Interviewer: The target is an HTH arsR-type domain-containing protein, with this sequence: MNIMKKLKKTAKDLEGHMKGVANHRRIEIVFLIAGEDGLTLWQIAERLNCNMKTISEHIRRLVQAGLVNKKYRGQEVLHGLSPYGKIIYGFLKTFSYS

The starting design is a 92-residue minibinder: QIMEDRLDYVQHLAEPWDPEAVDLVFQIWELGLQVRRGQGDPAEHFDQMEPLLRELQRKVLGSGEATPELKQAVIDFAEAFEAARAESAANQ

Predicted starting complex, target first:
């Protein structure tokens, strides 16, 4: 039996999710929006005391990795964790206590 | 506030279109942070933002390739910028 046939995601897919979060700023963003859903890019940059260009790039990588979703409320662009982002958050939170 | 939200929207719409437009947004954003944090003279910061806004307007509104949504977002931001500038001056 091919063990990879039973998995919903390949090892390559999992690599993408893990690489997308493998940066201390991106981990900070994940923790921030897990605790405070619906922040704009400006608000995230302000909360983390980080410039907008840097936060914008990290958000883009988190979105590409499928961990962060954008939601639109009129002209507001709001950020939240995807279902997989919530799973990664839970793993990181648990691991941070060890 | 409203100015920050409008600028975030411009950045969002400009990102897939033109990295030079996005760089202008980031420069405006950094000056706006100084105003928000009460650092320095807000009138000087608005004066520094104005030529950046004019260049952003020229780039976006003068383009045949920019989407109508991006053009409108820049118009809306410019309006919010002038309102914030006027409010800041009134509070001096």
């Amino acid at each position: 039996m091919n063990i990879m046939k039973k998995l919903k995601k390949t090892a390559k897919d999992l690599e993408g999710h893990m690489k997308g979060v493998a940066n201390h700023r991106r981990i900070e963003i994940v923790f921030l929006i897990a605790g405070e859903d619906g922040l704009t890019l400006w608000q995230i940059a302000e909360r983390l005391n980080c410039n907008m260009k840097t936060i914008s790039e990290h958000i883009r990588r988190l979105v590409q990795a499928g961990l962060v979703n954008k939601k639109y409320r009129g002209q507001e662009v709001l950020h939240g964790l995807s279902p997989y982002g919530k799973i990664i958050y839970g793993f990181l939170k648990t691991f941070s206590y060890s | 506030q409203i100015m920050e939200d409008r600028l975030d929207y411009v950045q969002h719409l400009a990102e897939p279109w033109d990295p030079e437009a996005v760089d202008l947004v980031f420069q405006i954003w950094e000056l706006g942070l100084q105003v928000r944090r009460g650092q320095g003279d807000p009138a000087e910061h608005f004066d520094q933002m104005e030529p950046l806004l004019r260049e952003l307007q020229r780039k976006v509104l003068g383009s045949g390739e920019a989407t109508p949504e991006l053009k409108q977002a820049v118009i809306d931001f410019a309006e919010a910028f002038e309102a914030a500038r006027a409010e800041s001056a009134a509070n001096q």

Where do they meet?

Designer: The binder's first two helices cover a site that includes the target's helical residues W42, E46, M52 and R60, strand residues K70, Y72 and V77, and loop residue Q75. All structures and binding effects here are computed, not measured. The starting design is our first lead.

Interviewer: What do E4F and D76T together do to binding?

Designer: They leave predicted binding about unchanged, so neither is kept. In helix 1, phenylalanine rests against the target's W42, as glutamate does. In helix 4, threonine gives up aspartate's hydrogen bond to the target's Q75, and the binder's R6 loses its own, at no evident net cost.

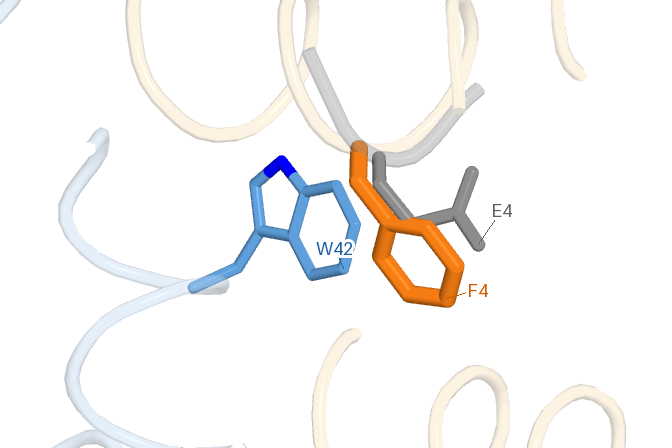
E4F beside target W42, with the old side chain in gray, the new one in orange and the target in blue. The close-ups each come from a single predicted structure, whose polar contacts are dashed; the text follows the consensus of the predictions, so the two can differ.

Interviewer: Does the binder bind better with D8A and Q11V?

Designer: No, it is predicted to bind worse. In the current lead, these helix 1 residues make hydrogen bonds, D8 to the target's T40 and W42 backbone, and Q11 to its S56. Neither new side chain can do that, a possible cause, though the mutant cannot be placed reliably.

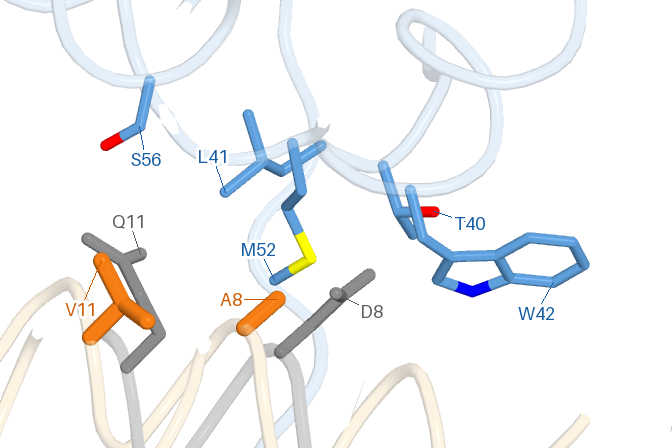
D8A and Q11V near target T40, W42 and S56.

Interviewer: Is D5Y with G32Y an improvement or a regression?

Designer: Neither; it is modelled on par, and the current lead stays. Tyrosine 5 replaces a negative charge near the target's E76 with a packing contact, while position 32 makes no stable contact either way. Packing lost elsewhere may offset any benefit.

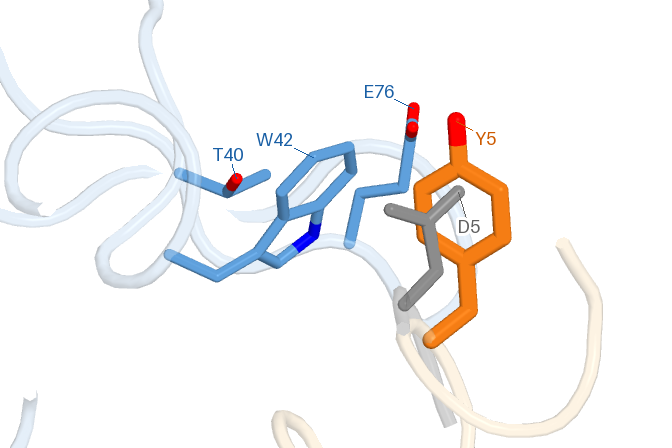
D5Y near target T40, W42 and E76.

Interviewer: Explain what Y9L and L33W do.

Designer: They impair predicted binding. The binder's Y9 lies against the target's Q75, whereas L33, in helix 2, has no consistent partner. With the mutant's placement uncertain, I cannot separate losing one ring from adding another.

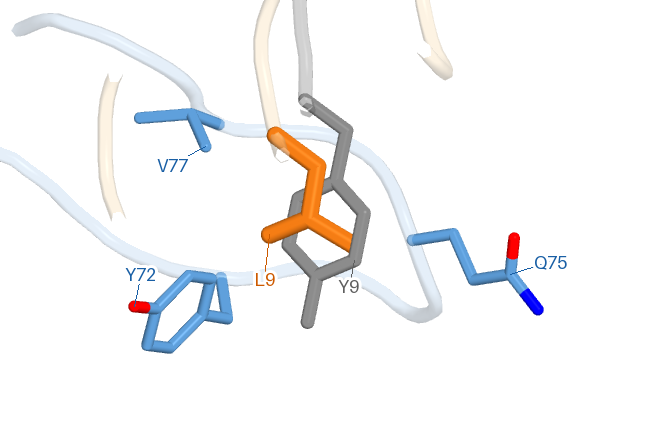
Y9L near target Y72, Q75 and V77.

Interviewer: Is binding better with E15D and R37E?

Designer: No, it is computed to be worse. The binder's E15 forms a salt bridge with the target's R60, and R37 hydrogen-bonds to the target's N49. Shortening the first and reversing the second's charge could disrupt both, but there is no dependable mutant structure to check.

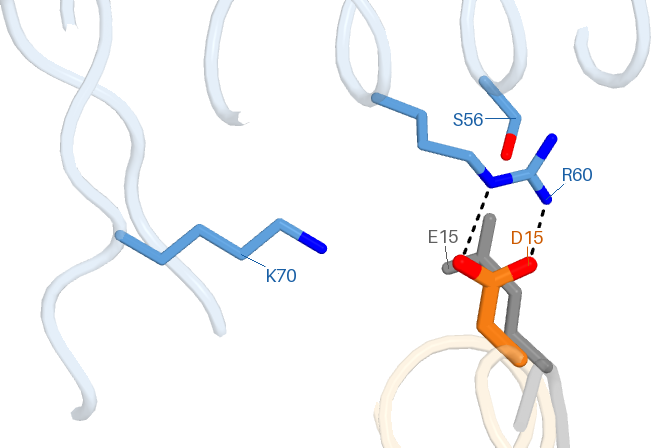
E15D near target S56, R60 and K70.

Interviewer: Is R6E alone a step forward or back?

Designer: A step back in predicted binding. This helix 1 arginine lies along the target's Q75 and hydrogen-bonds to it. The mutant's arrangement is unresolved, but glutamate is shorter and normally cannot donate a hydrogen bond, which may explain the loss.

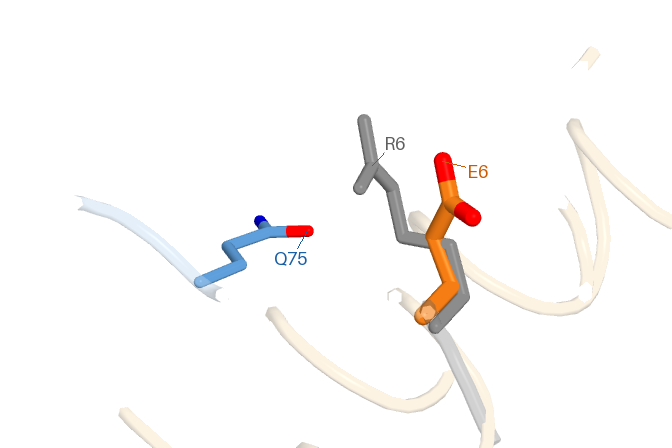
R6E beside target Q75.

Interviewer: What is the effect of Q11L with H12E?

Designer: The pair enhances predicted binding, and this mutant becomes the current lead. Leucine 11 gives up a hydrogen bond to the target's S56 and only grazes the surface. At 12, histidine rests against the target's Y72 and V77, while glutamate keeps the Y72 contact, hydrogen-bonds to it and forms a salt bridge with the target's K70. That pairing plausibly helps, though the substitutions arrive together.

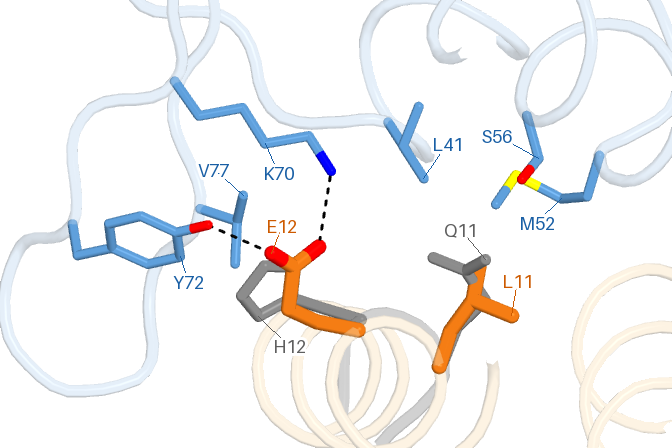
H12E and Q11L near target L41, S56, K70, Y72 and V77.

Interviewer: Does it bind better with Q1H and F26Q?

Designer: No, far worse in the prediction, with no trustworthy placement. The binder's Q1 only brushes the target's W42, but F26, in helix 2, covers the target's M52, K53 and S56. A polar amide is probably a poor replacement for that broad ring, although Q1H may contribute.

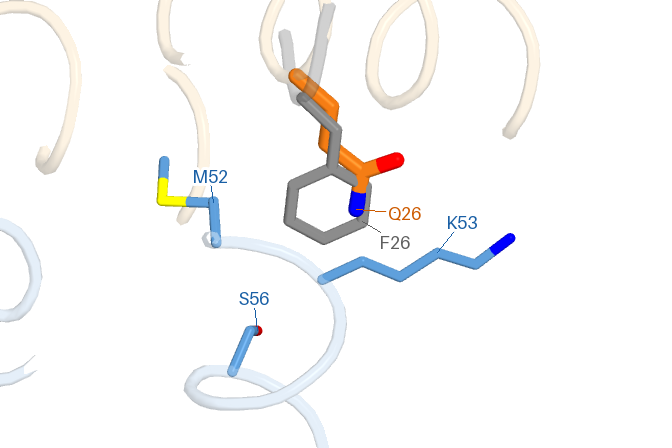
F26Q near target M52, K53 and S56.

Interviewer: Is F26E with R37K an improvement or a regression?

Designer: A large predicted regression, again without a reliable complex. The binder loses the same ring, this time for a charge, while R37 has only glancing contacts with the target's A45, N49 and C50 to lose. Suspicion falls on position 26, but neither mutant isolates it.

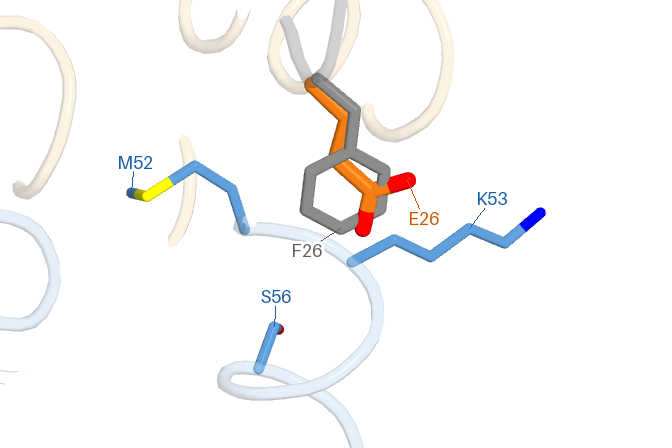
F26E near target M52, K53 and S56.

Interviewer: How do Q1F and D8F affect binding?

Designer: They sharply impair modelled binding. In the current lead, Q1 skims the target's W42, and D8 sits lightly against its T40, L41, W42 and M52. A ring at 8 may be too bulky, though the mutant's geometry is too uncertain to show it.

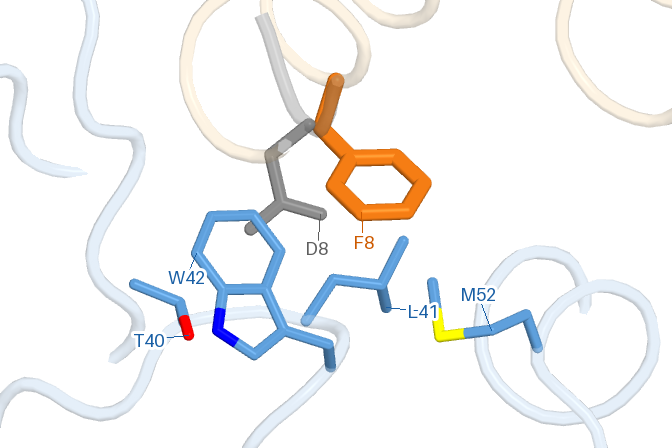
D8F near target T40, L41, W42 and M52.

Interviewer: Does L33M make it bind better?

Designer: Yes, predicted binding is better, and the substitution joins the current lead. Leucine scarcely reaches the target's W42 and M52 from helix 2, whereas methionine settles against its E46. The longer, unbranched side chain probably follows this surface more easily.

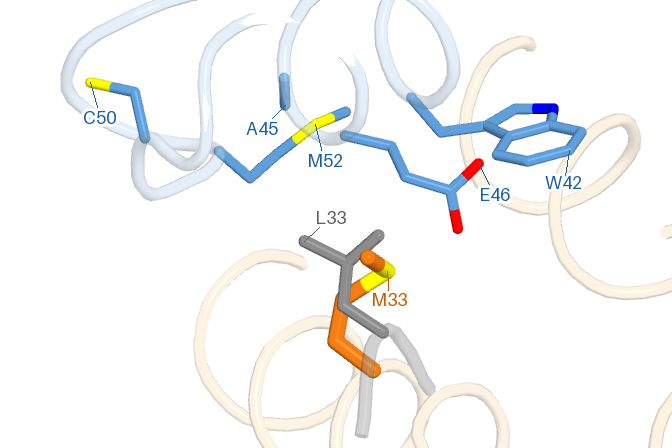
L33M near target W42, E46 and M52.

Interviewer: Is D8V with E12I a gain or a loss?

Designer: A large loss in computed binding. The binder's D8 hydrogen-bonds to the target's W42 backbone, and E12 pairs with the target's K70 and Y72. No convincing complex emerges, perhaps because nonpolar side chains can supply none of those polar bonds.

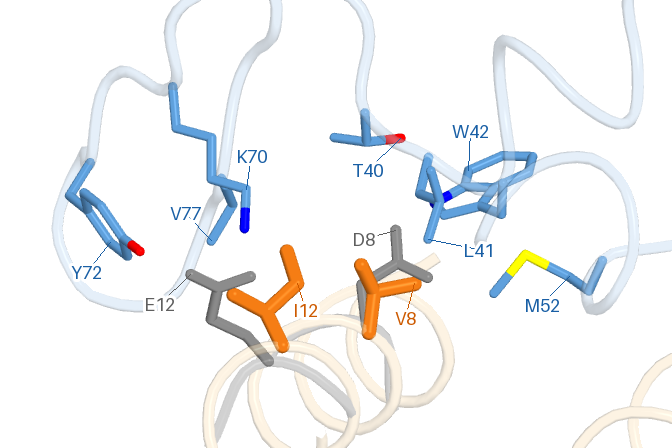
E12I and D8V near target W42, K70, Y72 and V77.

Interviewer: Explain what E12A does by itself.

Designer: It impairs predicted binding. Alanine still touches the target's Y72 and V77, but loses the salt bridge to its K70 and the hydrogen bond to Y72. The binder's E15 picks up that lysine without making up the difference, which suggests that the polar bonds from position 12 matter beyond packing.

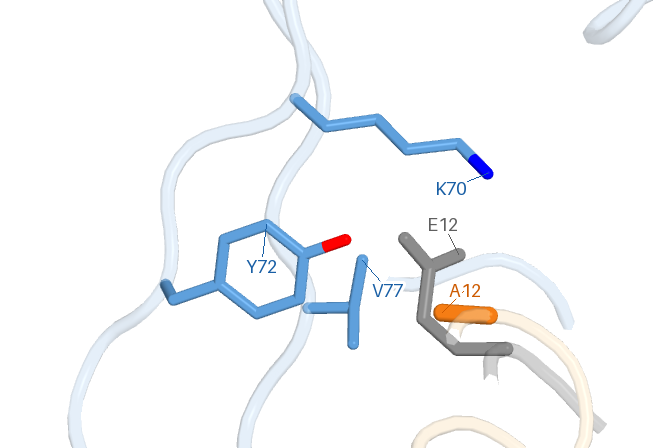
E12A near target K70, Y72 and V77.

Interviewer: Is binding better with L11M and R36H?

Designer: No, it is expected to be far worse. Methionine 11 gains contact with the target's M52, where leucine makes little contact. In helix 2, however, R36 lies against the target's W42 and forms a salt bridge with its E46, while histidine only touches and hydrogen-bonds to that glutamate. Losing arginine's charge and reach may outweigh the added packing.

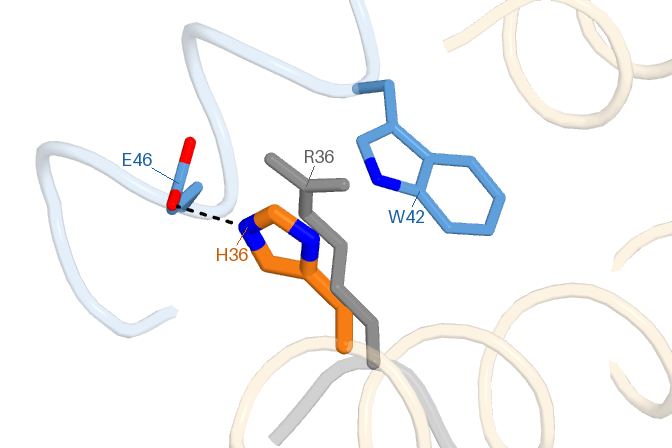
R36H near target W42 and E46.

Interviewer: Is E4L with W29S an improvement or a regression?

Designer: A large predicted improvement, and both enter the current lead. Position 4 still meets the target's W42, now with a nonpolar side chain suited to the ring. In helix 2, serine 29 keeps tryptophan's contact with the target's M52 but leaves its W42. Meanwhile, the binder's D8, M33 and R37 gain contacts with the target's L41, M52 and A45 backbone, respectively. Removing bulk may let the helices seat better, but neither substitution can take sole credit.

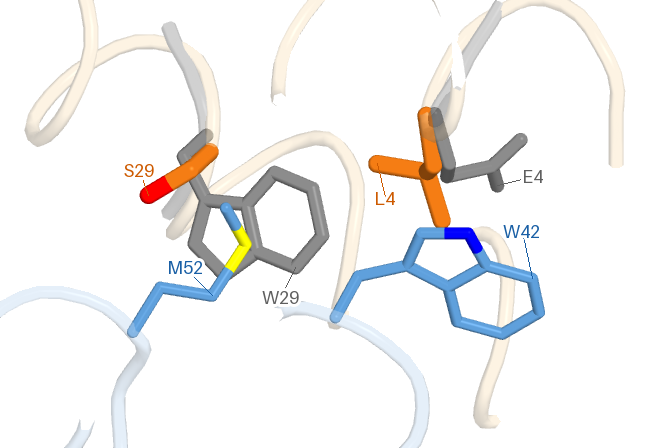
W29S and E4L near target W42 and M52.

Interviewer: What does R6S do to binding?

Designer: It weakens modelled binding. Arginine's hydrogen bond and packing with the target's Q75 disappear, and serine finds no lasting partner. Together with R6E, this suggests that a long hydrogen-bond donor suits the position.

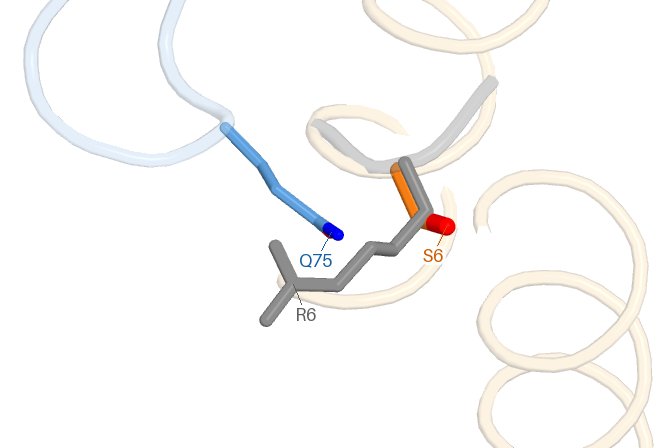
R6S beside target Q75.

Interviewer: Does it bind better with L4V and R37N?

Designer: No, the prediction is far worse. Valine, like leucine, contacts the target's W42. But the binder's R37 now hydrogen-bonds to the backbone of the target's A45 and C50, whereas asparagine merely grazes its E46. Lost reach is a likely cause, and the smaller valine may add to it.

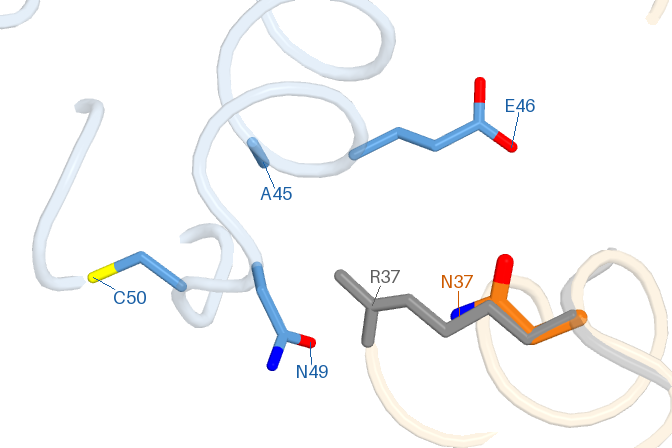
R37N near target A45, E46, N49 and C50.

Interviewer: Is D8P with Y9I an advance or a setback?

Designer: A large setback in predicted binding. Proline touches the target's L41 and V77 but loses aspartate's hydrogen bonds to the target backbone at L41 and W42, and it may strain helix 1. Isoleucine 9 trades tyrosine's contact with the target's Q75 for its Y72 and V77. The new packing apparently cannot cover the losses.

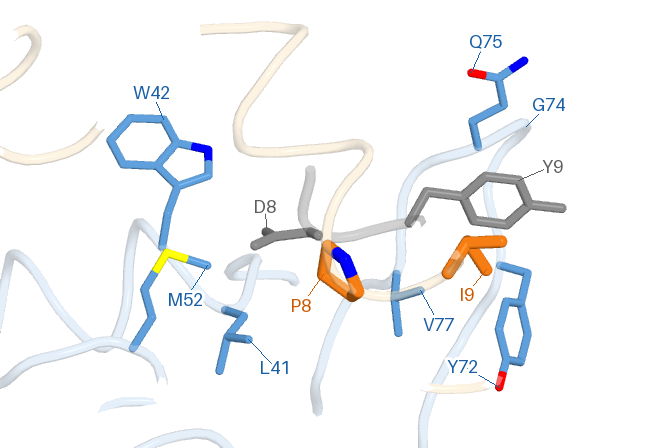
D8P and Y9I near target L41, W42, Y72, Q75 and V77.

Interviewer: Which design ranks best overall?

Designer: The one carrying E4L, Q11L, H12E, W29S and L33M, which has a confidently modelled interface and is predicted to bind far better than the start. Its sequence is: QIMLDRLDYVLELAEPWDPEAVDLVFQISELGMQVRRGQGDPAEHFDQMEPLLRELQRKVLGSGEATPELKQAVIDFAEAFEAARAESAANQ

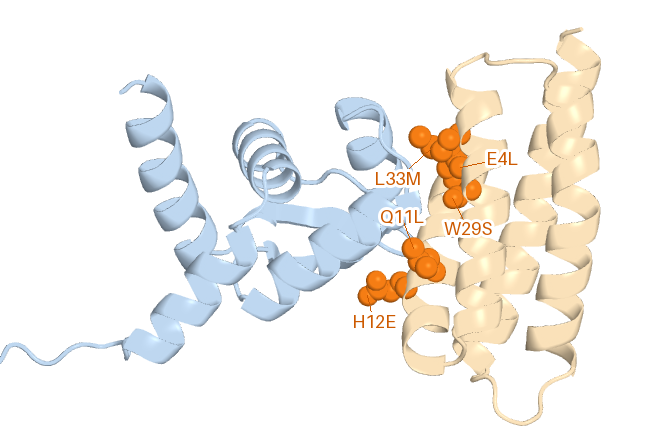
The whole final complex, with the target in pale blue, the binder in pale orange and side chains that differ from the start as orange spheres.

Interviewer: What does this target want from a binder?

Designer: The predictions favor nonpolar cover for the target's W42 and M52, surrounded by well-placed polar bonds. Single substitutions give the clearest evidence: flexible methionine at binder position 33, glutamate at 12 for the target's K70 and Y72, and arginine at 6 for its Q75.

Paired substitutions support the rest less directly. They favor leucine at 4 with a small residue at 29, and an aromatic ring at 26 over the target's M52, K53 and S56. They also favor aspartate at 8 and arginine at 37 to hydrogen-bond to the target's backbone, with glutamate at 15 and arginine at 36 for salt bridges to its R60 and E46.

They argue against nonpolar replacements at binder positions 8 and 12, polar ones at 26, and shorter side chains in place of the arginines at 6, 36 and 37. In these models, extra packing tends not to repay the loss of a salt bridge or a hydrogen bond to the backbone.